The target is an ATP-binding protein from the PVC group of bacteria, possibly a single domain of it: MSTEPSKVFEKRFQNRLAELGHATEEAMHFIEENGIRGQAVYAVNLAIEEMATNILKYGYDDDAAHEIFLRMELYVGHLVVVLEDDGHEFNPLDAPAPNVSLSAEKRELGGLGICLVRKFAEQMRYERLNGRNRLTITIRC

Starting nanobody binder, numbered sequentially along the chain: EVQLVESGGGLVQAGGSLRLSCVASGITLGGGFNAWYRQPPGNERDWVATINRRGSMEADSVKGRFTVSRDNAKNTLYLQMNSLEPEDTATYYCWDDDSRIWGQGTLVTVSS

Predicted complex (target, then binder):
Amino acid sequence: MSTEPSKVFEKRFQNRLAELGHATEEAMHFIEENGIRGQAVYAVNLAIEEMATNILKYGYDDDAAHEIFLRMELYVGHLVVVLEDDGHEFNPLDAPAPNVSLSAEKRELGGLGICLVRKFAEQMRYERLNGRNRLTITIRC
Amino acid sequence: EVQLVESGGGLVQAGGSLRLSCVASGITLGGGFNAWYRQPPGNERDWVATINRRGSMEADSVKGRFTVSRDNAKNTLYLQMNSLEPEDTATYYCWDDDSRIWGQGTLVTVSS
Repeated sequence: MSTEPSKVFEKRFQNRLAELGHATEEAMHFIEENGIRGQAVYAVNLAIEEMATNILKYGYDDDAAHEIFLRMELYVGHLVVVLEDDGHEFNPLDAPAPNVSLSAEKRELGGLGICLVRKFAEQMRYERLNGRNRLTITIRC
Repeated sequence: EVQLVESGGGLVQAGGSLRLSCVASGITLGGGFNAWYRQPPGNERDWVATINRRGSMEADSVKGRFTVSRDNAKNTLYLQMNSLEPEDTATYYCWDDDSRIWGQGTLVTVSS
């Protein structure tokens, strides 16, 4: 039985590093104001930064402005982070584990950042709907 | 030219301590996350600890015993390893995510 979240954060921002930085800062303030502490703070920060940076780096072939949507839902005992974008279809859960003998230029998308987020997350779910990628990450807190 | 160099490994008895260092040259640490991984003999390389500007996290198997830290002025990543166990025997590797490079590794051997 799922319950409603006690608090919700939402932010839309353009696919640029400065806007990602601002959105991330707002998101981190939200979790701190709501009493989230310890390793969950690090895990949320890593998840947002790594997954959104991948969207900026690999999601688009053009220089046009594209909107990224960040939502966080606070529940008893866990936080749900949702990222949506309209970039190229990319499921980070299908990314191969990095090979330690490969150079950085030859590595597949999804490097060590995605691997660490998967280790920290209680659950991750990807879907492609209506031309958008939606990544949902559950973090125990 | 561009490299991460780990040091501080060696032979230590169980219960002992070691401090590993990873000095970066040709790049600046702190642009992303930095990490320690380890590869036990005959096993896959496995995550030990990560650090970024917001904090750090250690694997459950080392939590409370190992502490990762970073000194940006010295461009150096550290791993303080306390209460070492034989199961901690491995080659330890430093990772810089921004530049996507590994160090060469430093061997830690923990004897019973």

Every structure and outcome described here is computed, and none has been measured.

The first variant combines T50Q in CDR2 with W95E in CDR3 and is predicted to bind far worse than the starting design. In the original, Thr50 hydrogen-bonds to target Tyr42 and lies against target Leu116, while Trp95 rests on target Leu112. The variant has no reliable pose. A longer polar side chain and a new charge may both suit these leucines poorly, but their effects cannot be separated.

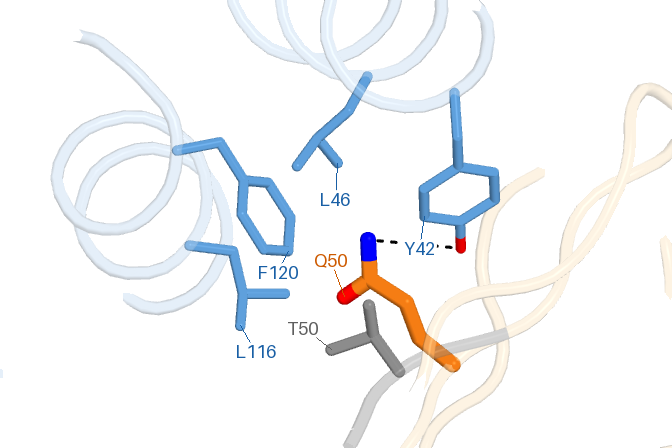
T50Q near target Tyr42, Leu46, Leu116 and Phe120, with the old side chain gray, the new one orange and target residues blue. In every panel, a dashed line is a polar contact in that particular model; only those that persist from model to model count as bonds in the text.

D97F, in CDR3, is predicted to impair binding severely. Asp97 sits near the like charge of target Glu50, yet replacing it leaves the model unable to place the binder with confidence. The contacts do not explain this, although the ring may be too bulky.

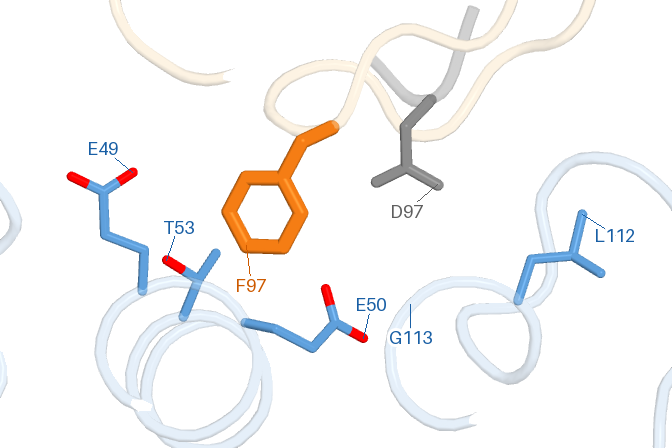
D97F with target Glu49, Glu50 and Thr53.

With N52V and M57D, both in CDR2, the modelled interaction gets stronger. Val52 gives up the hydrogen bond from Asn52 to target Asn45 but fits against target Tyr42, Asn45 and Leu46. Where Met57 touched target Gln39, Tyr42 and Phe120, Asp57 hydrogen-bonds to Gln39 and keeps the Tyr42 contact. The backbone of binder Arg53 also gains a hydrogen bond to target Asn45, while Thr50 loses its own to target Tyr42. Neither change can be credited alone, and both are carried forward.

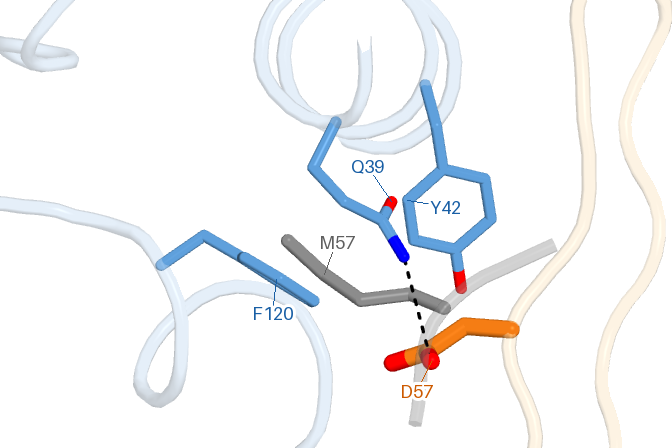
M57D with target Gln39, Tyr42 and Phe120.

Pairing G32K in CDR1 with W95L in CDR3 gives a variant far inferior by the score to the best design so far. Gly32 only grazes target Glu49, whereas Lys32 reaches target Glu49 and Thr53 and forms a salt bridge with Glu50. Leu95 still meets target Leu112. The new salt bridge may be outweighed by the loss of glycine's flexibility or tryptophan's broad surface.

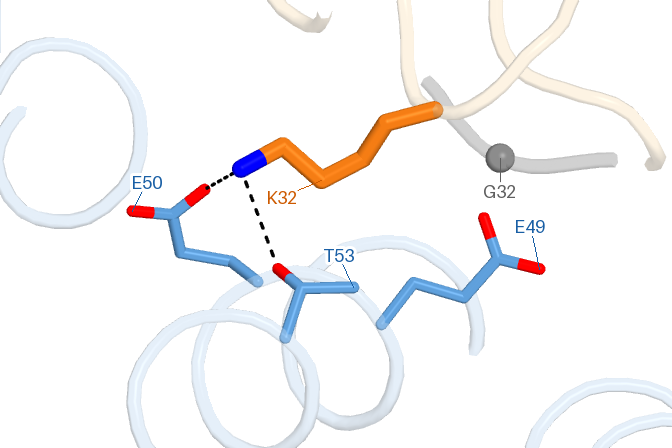
G32K with target Glu49, Glu50 and Thr53.

R54Y, in CDR2, is predicted to improve binding. Arg54 forms salt bridges with target Glu25 and Glu32 and touches Met28, Val41 and Asn45. Tyr54 retains only the Met28 and Asn45 contacts, including a backbone hydrogen bond to the latter. A ring against methionine is plausibly worth more here than salt bridges, for which water competes. Tyr54 is kept.

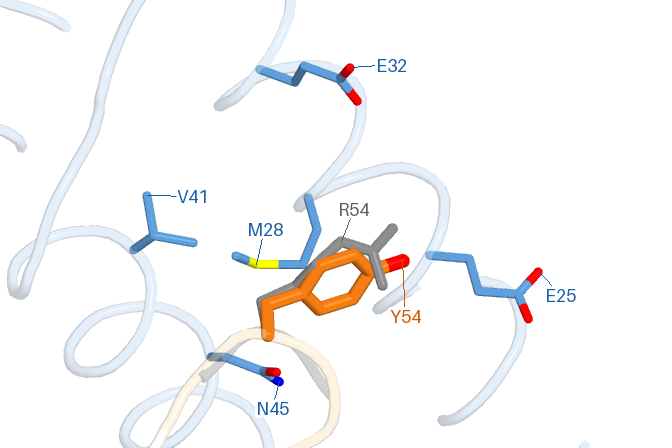
R54Y with target Glu25, Met28, Glu32 and Asn45.

The CDR2 pair T50D and Y54W makes the binder much less likely to bind, by the model, and no dependable pose emerges. Aspartate would bring a charge to where Thr50 meets target Tyr42 and Leu116, and tryptophan would enlarge the ring beside target Met28. Either could be responsible.

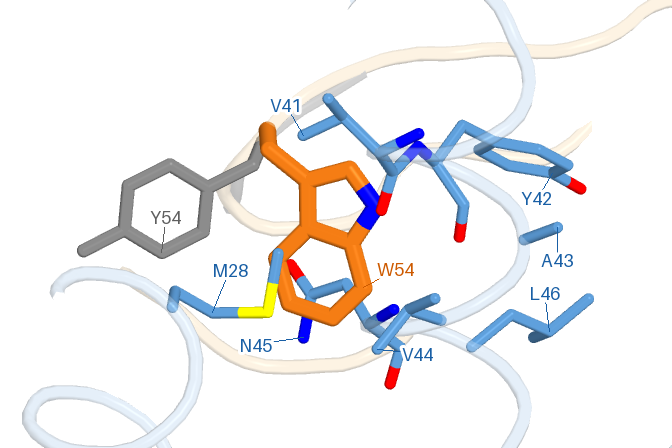
Y54W, overlaid on the earlier design's pose, with target Met28, Val41 and Asn45.

The Y54K variant is predicted to bind worse. Lys54 preserves the tyrosine's contacts with target Met28 and Asn45, and adds a contact with Val41 and a salt bridge with Glu32. Both lysine and arginine thus trail tyrosine, which suggests that this site values a ring above positive charge.

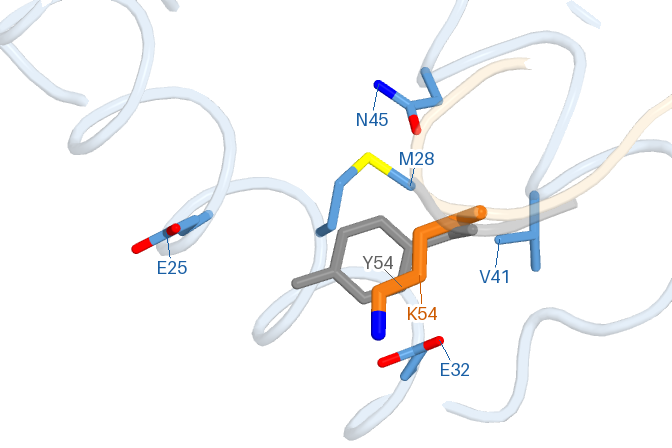
Y54K with target Met28, Glu32, Val41 and Asn45.

R100N, in CDR3, weakens the modelled interaction. Arg100 makes a salt bridge with target Glu50 and hydrogen bonds with target Asn54 and Tyr58. The shorter, neutral Asn100 scarcely reaches that tyrosine. Binder Asp97 picks up a salt bridge with target Lys57, apparently too little to replace the arginine's network.

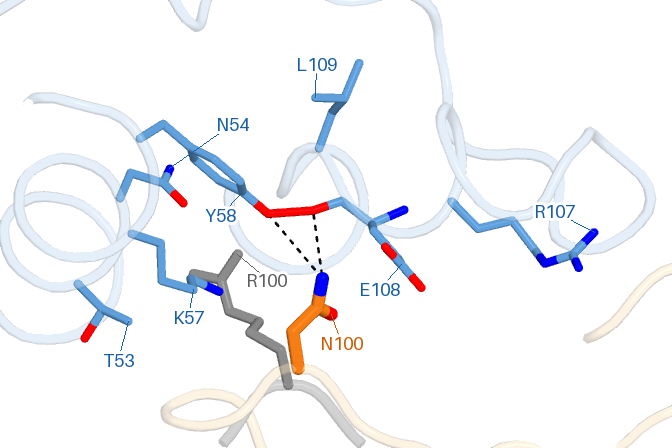
R100N with target Asn54, Lys57 and Tyr58.

R53D, in CDR2, is predicted to impair binding greatly. In the best design so far, the only steady contact of Arg53 is its backbone hydrogen bond to target Asn45. The variant cannot be placed reliably, perhaps because aspartate is repelled by nearby target Glu25 and Glu49.

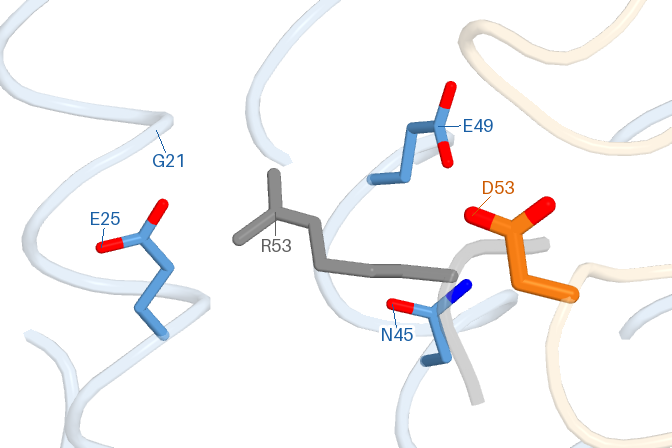
R53D with target Glu25, Asn45 and Glu49.

By the score, the CDR2 change D57L is far inferior. Asp57 now has a salt bridge with target Lys119 as well as its hydrogen bond to target Gln39. Leu57 still touches target Gln39, Tyr42 and Phe120 but can make neither polar bond. The pose shifts, and binder Arg100 loses its salt bridge with target Glu50, suggesting that the aspartate helps orient the whole binder.

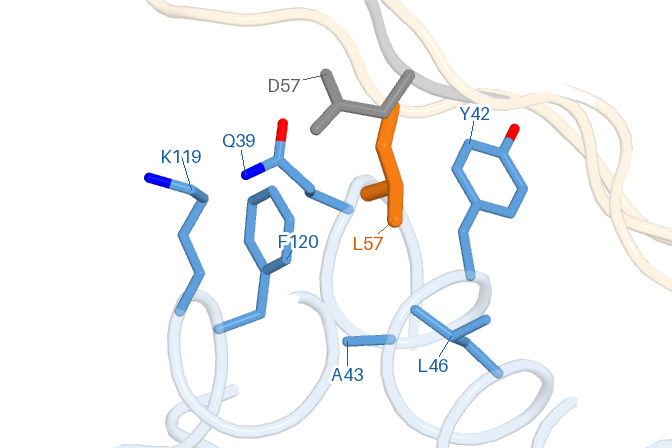
D57L with target Gln39, Tyr42, Lys119 and Phe120.

When G55Y in CDR2 joins D97R in CDR3, predicted binding is much worse. Gly55 lies just within reach of target Tyr42, and a ring there may crowd the interface or strain the loop. Arg97 could in principle pair with target Glu50, but no trustworthy pose is found, and the cause remains open.

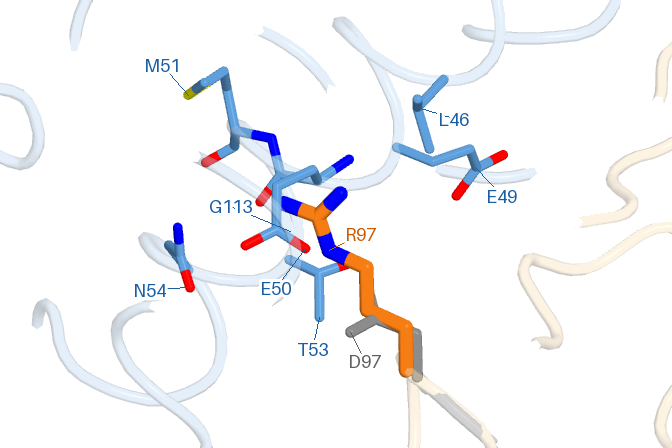
D97R, overlaid on the earlier design's pose, with target Glu49, Glu50 and Thr53.

G32N and F33H, neighbors in CDR1, are together predicted to impair binding. Asn32 adds a hydrogen bond to target Thr53 and closer contact with Glu49. His33 hydrogen-bonds to target Glu50 and stays against Leu46, but loses the contacts Phe33 makes with target Gly113 and Leu116. Polar bonds may be a poor trade for that nonpolar cover, though losing the glycine could also matter.

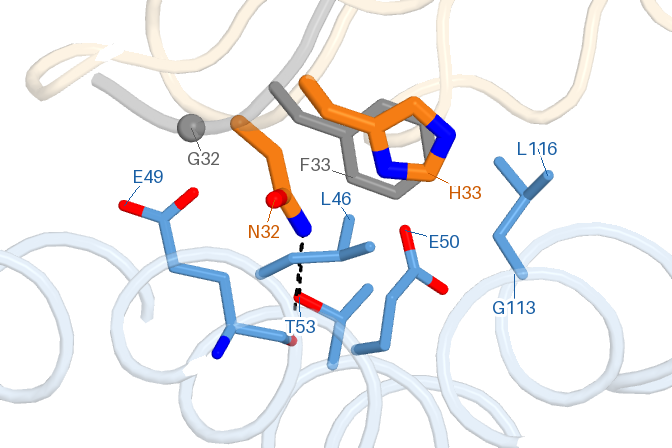
G32N and F33H with target Leu46, Glu50, Thr53, Gly113 and Leu116.

R53Y leaves the binder far less likely to bind, by the model, with no well-defined pose. Tyrosine could in principle keep the backbone hydrogen bond to target Asn45. Since a neutral ring and an acid both fare badly, the positive charge of Arg53 probably matters near target Glu25 and Glu49.

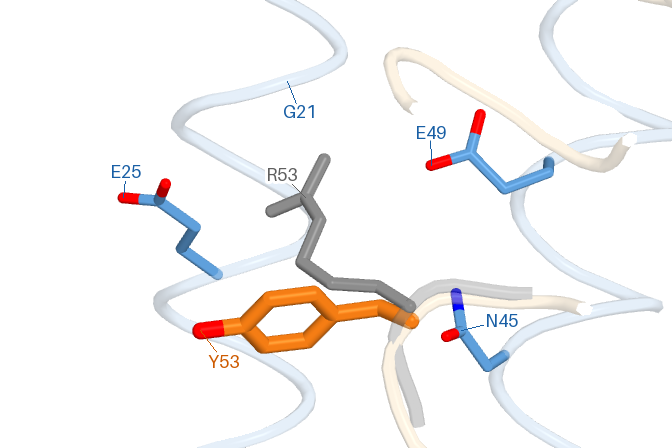
R53Y, overlaid on the earlier design's pose, with target Glu25, Asn45 and Glu49.

The variant carrying D98L in CDR3 is predicted to bind better. Asp98 lies near the like charge of target Glu49. Leu98 removes that pairing, settles against target Leu17 and keeps the backbone hydrogen bond to target Lys57. Reduced repulsion and added nonpolar contact probably both help, and the change is retained.

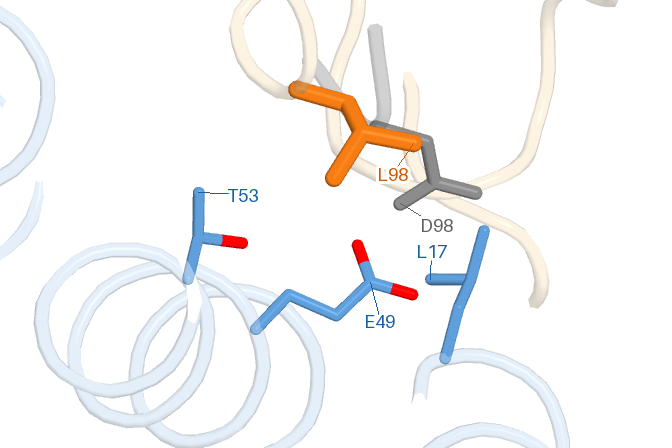
D98L with target Leu17, Glu49 and Thr53.

E58Y, in CDR2, leaves predicted binding about the same. Glutamate and tyrosine alike only brush target Lys119, so this position seems peripheral. Binder Trp102 loses its contact with target Val100 without evident cost. The change is not adopted.

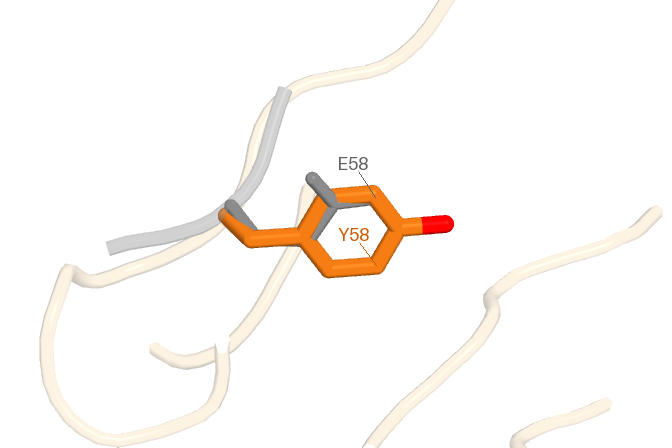
E58Y, with no target residue close enough to be drawn.

With I101T in CDR3, the modelled interaction is essentially unchanged. Neither side chain makes a lasting contact with the target, which probably explains the indifference. Ile101 stays.

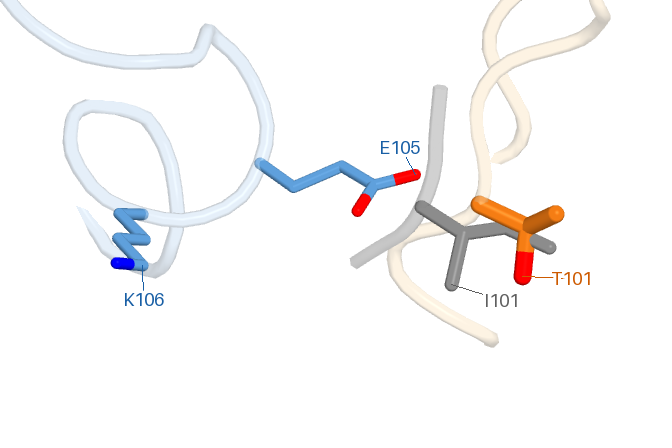
I101T with target Glu105 and Lys106.

The best design overall carries N52V, R54Y, M57D and D98L. It has a confidently modelled interface and is predicted to bind far better than the starting design.

Final sequence: EVQLVESGGGLVQAGGSLRLSCVASGITLGGGFNAWYRQPPGNERDWVATIVRYGSDEADSVKGRFTVSRDNAKNTLYLQMNSLEPEDTATYYCWDDLSRIWGQGTLVTVSS

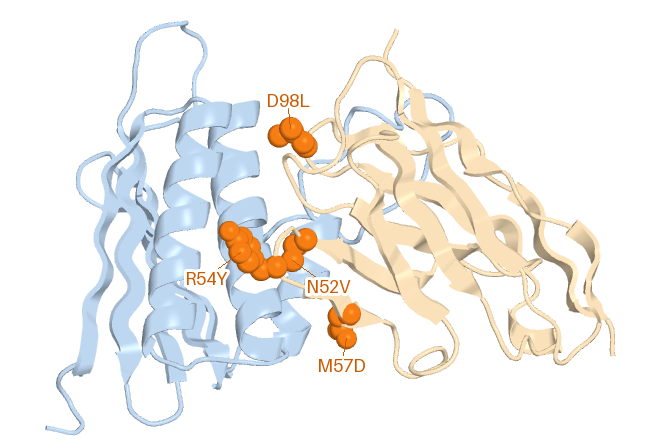
The final complex, with the target pale blue, the binder pale orange and side chains that differ from the start as orange spheres.

For this target, the predictions favor a nonpolar center with a few well-placed charges around it. Binder Phe33, Trp47, Thr50 and Val52 cover the helical surface formed by target Tyr42, Leu46, Gly113 and Leu116, while Tyr37, Trp95 and Trp102 gather on target Leu112. Most of these are never changed singly, so their roles are inferred largely from contacts. Better supported are tyrosine at binder position 54, against target Met28, and leucine at 98, against target Leu17.

Among the binder's charges, the model prefers Asp57 for target Gln39 and Lys119, Arg100 for target Glu50, Asn54 and Tyr58, and Arg53, which pairs with target Glu25 in the final design. Binder positions 58 and 101 appear tolerant. The predictions argue against an acid at 53 or 98, a ring at 53 or 97, positive charge in place of Tyr54, and leucine at 57. More tentatively, they disfavor replacing Gly32 or Gly55 and adding polarity at 33, 50 or 95. An extra salt bridge or hydrogen bond is not in itself a sign of better predicted binding.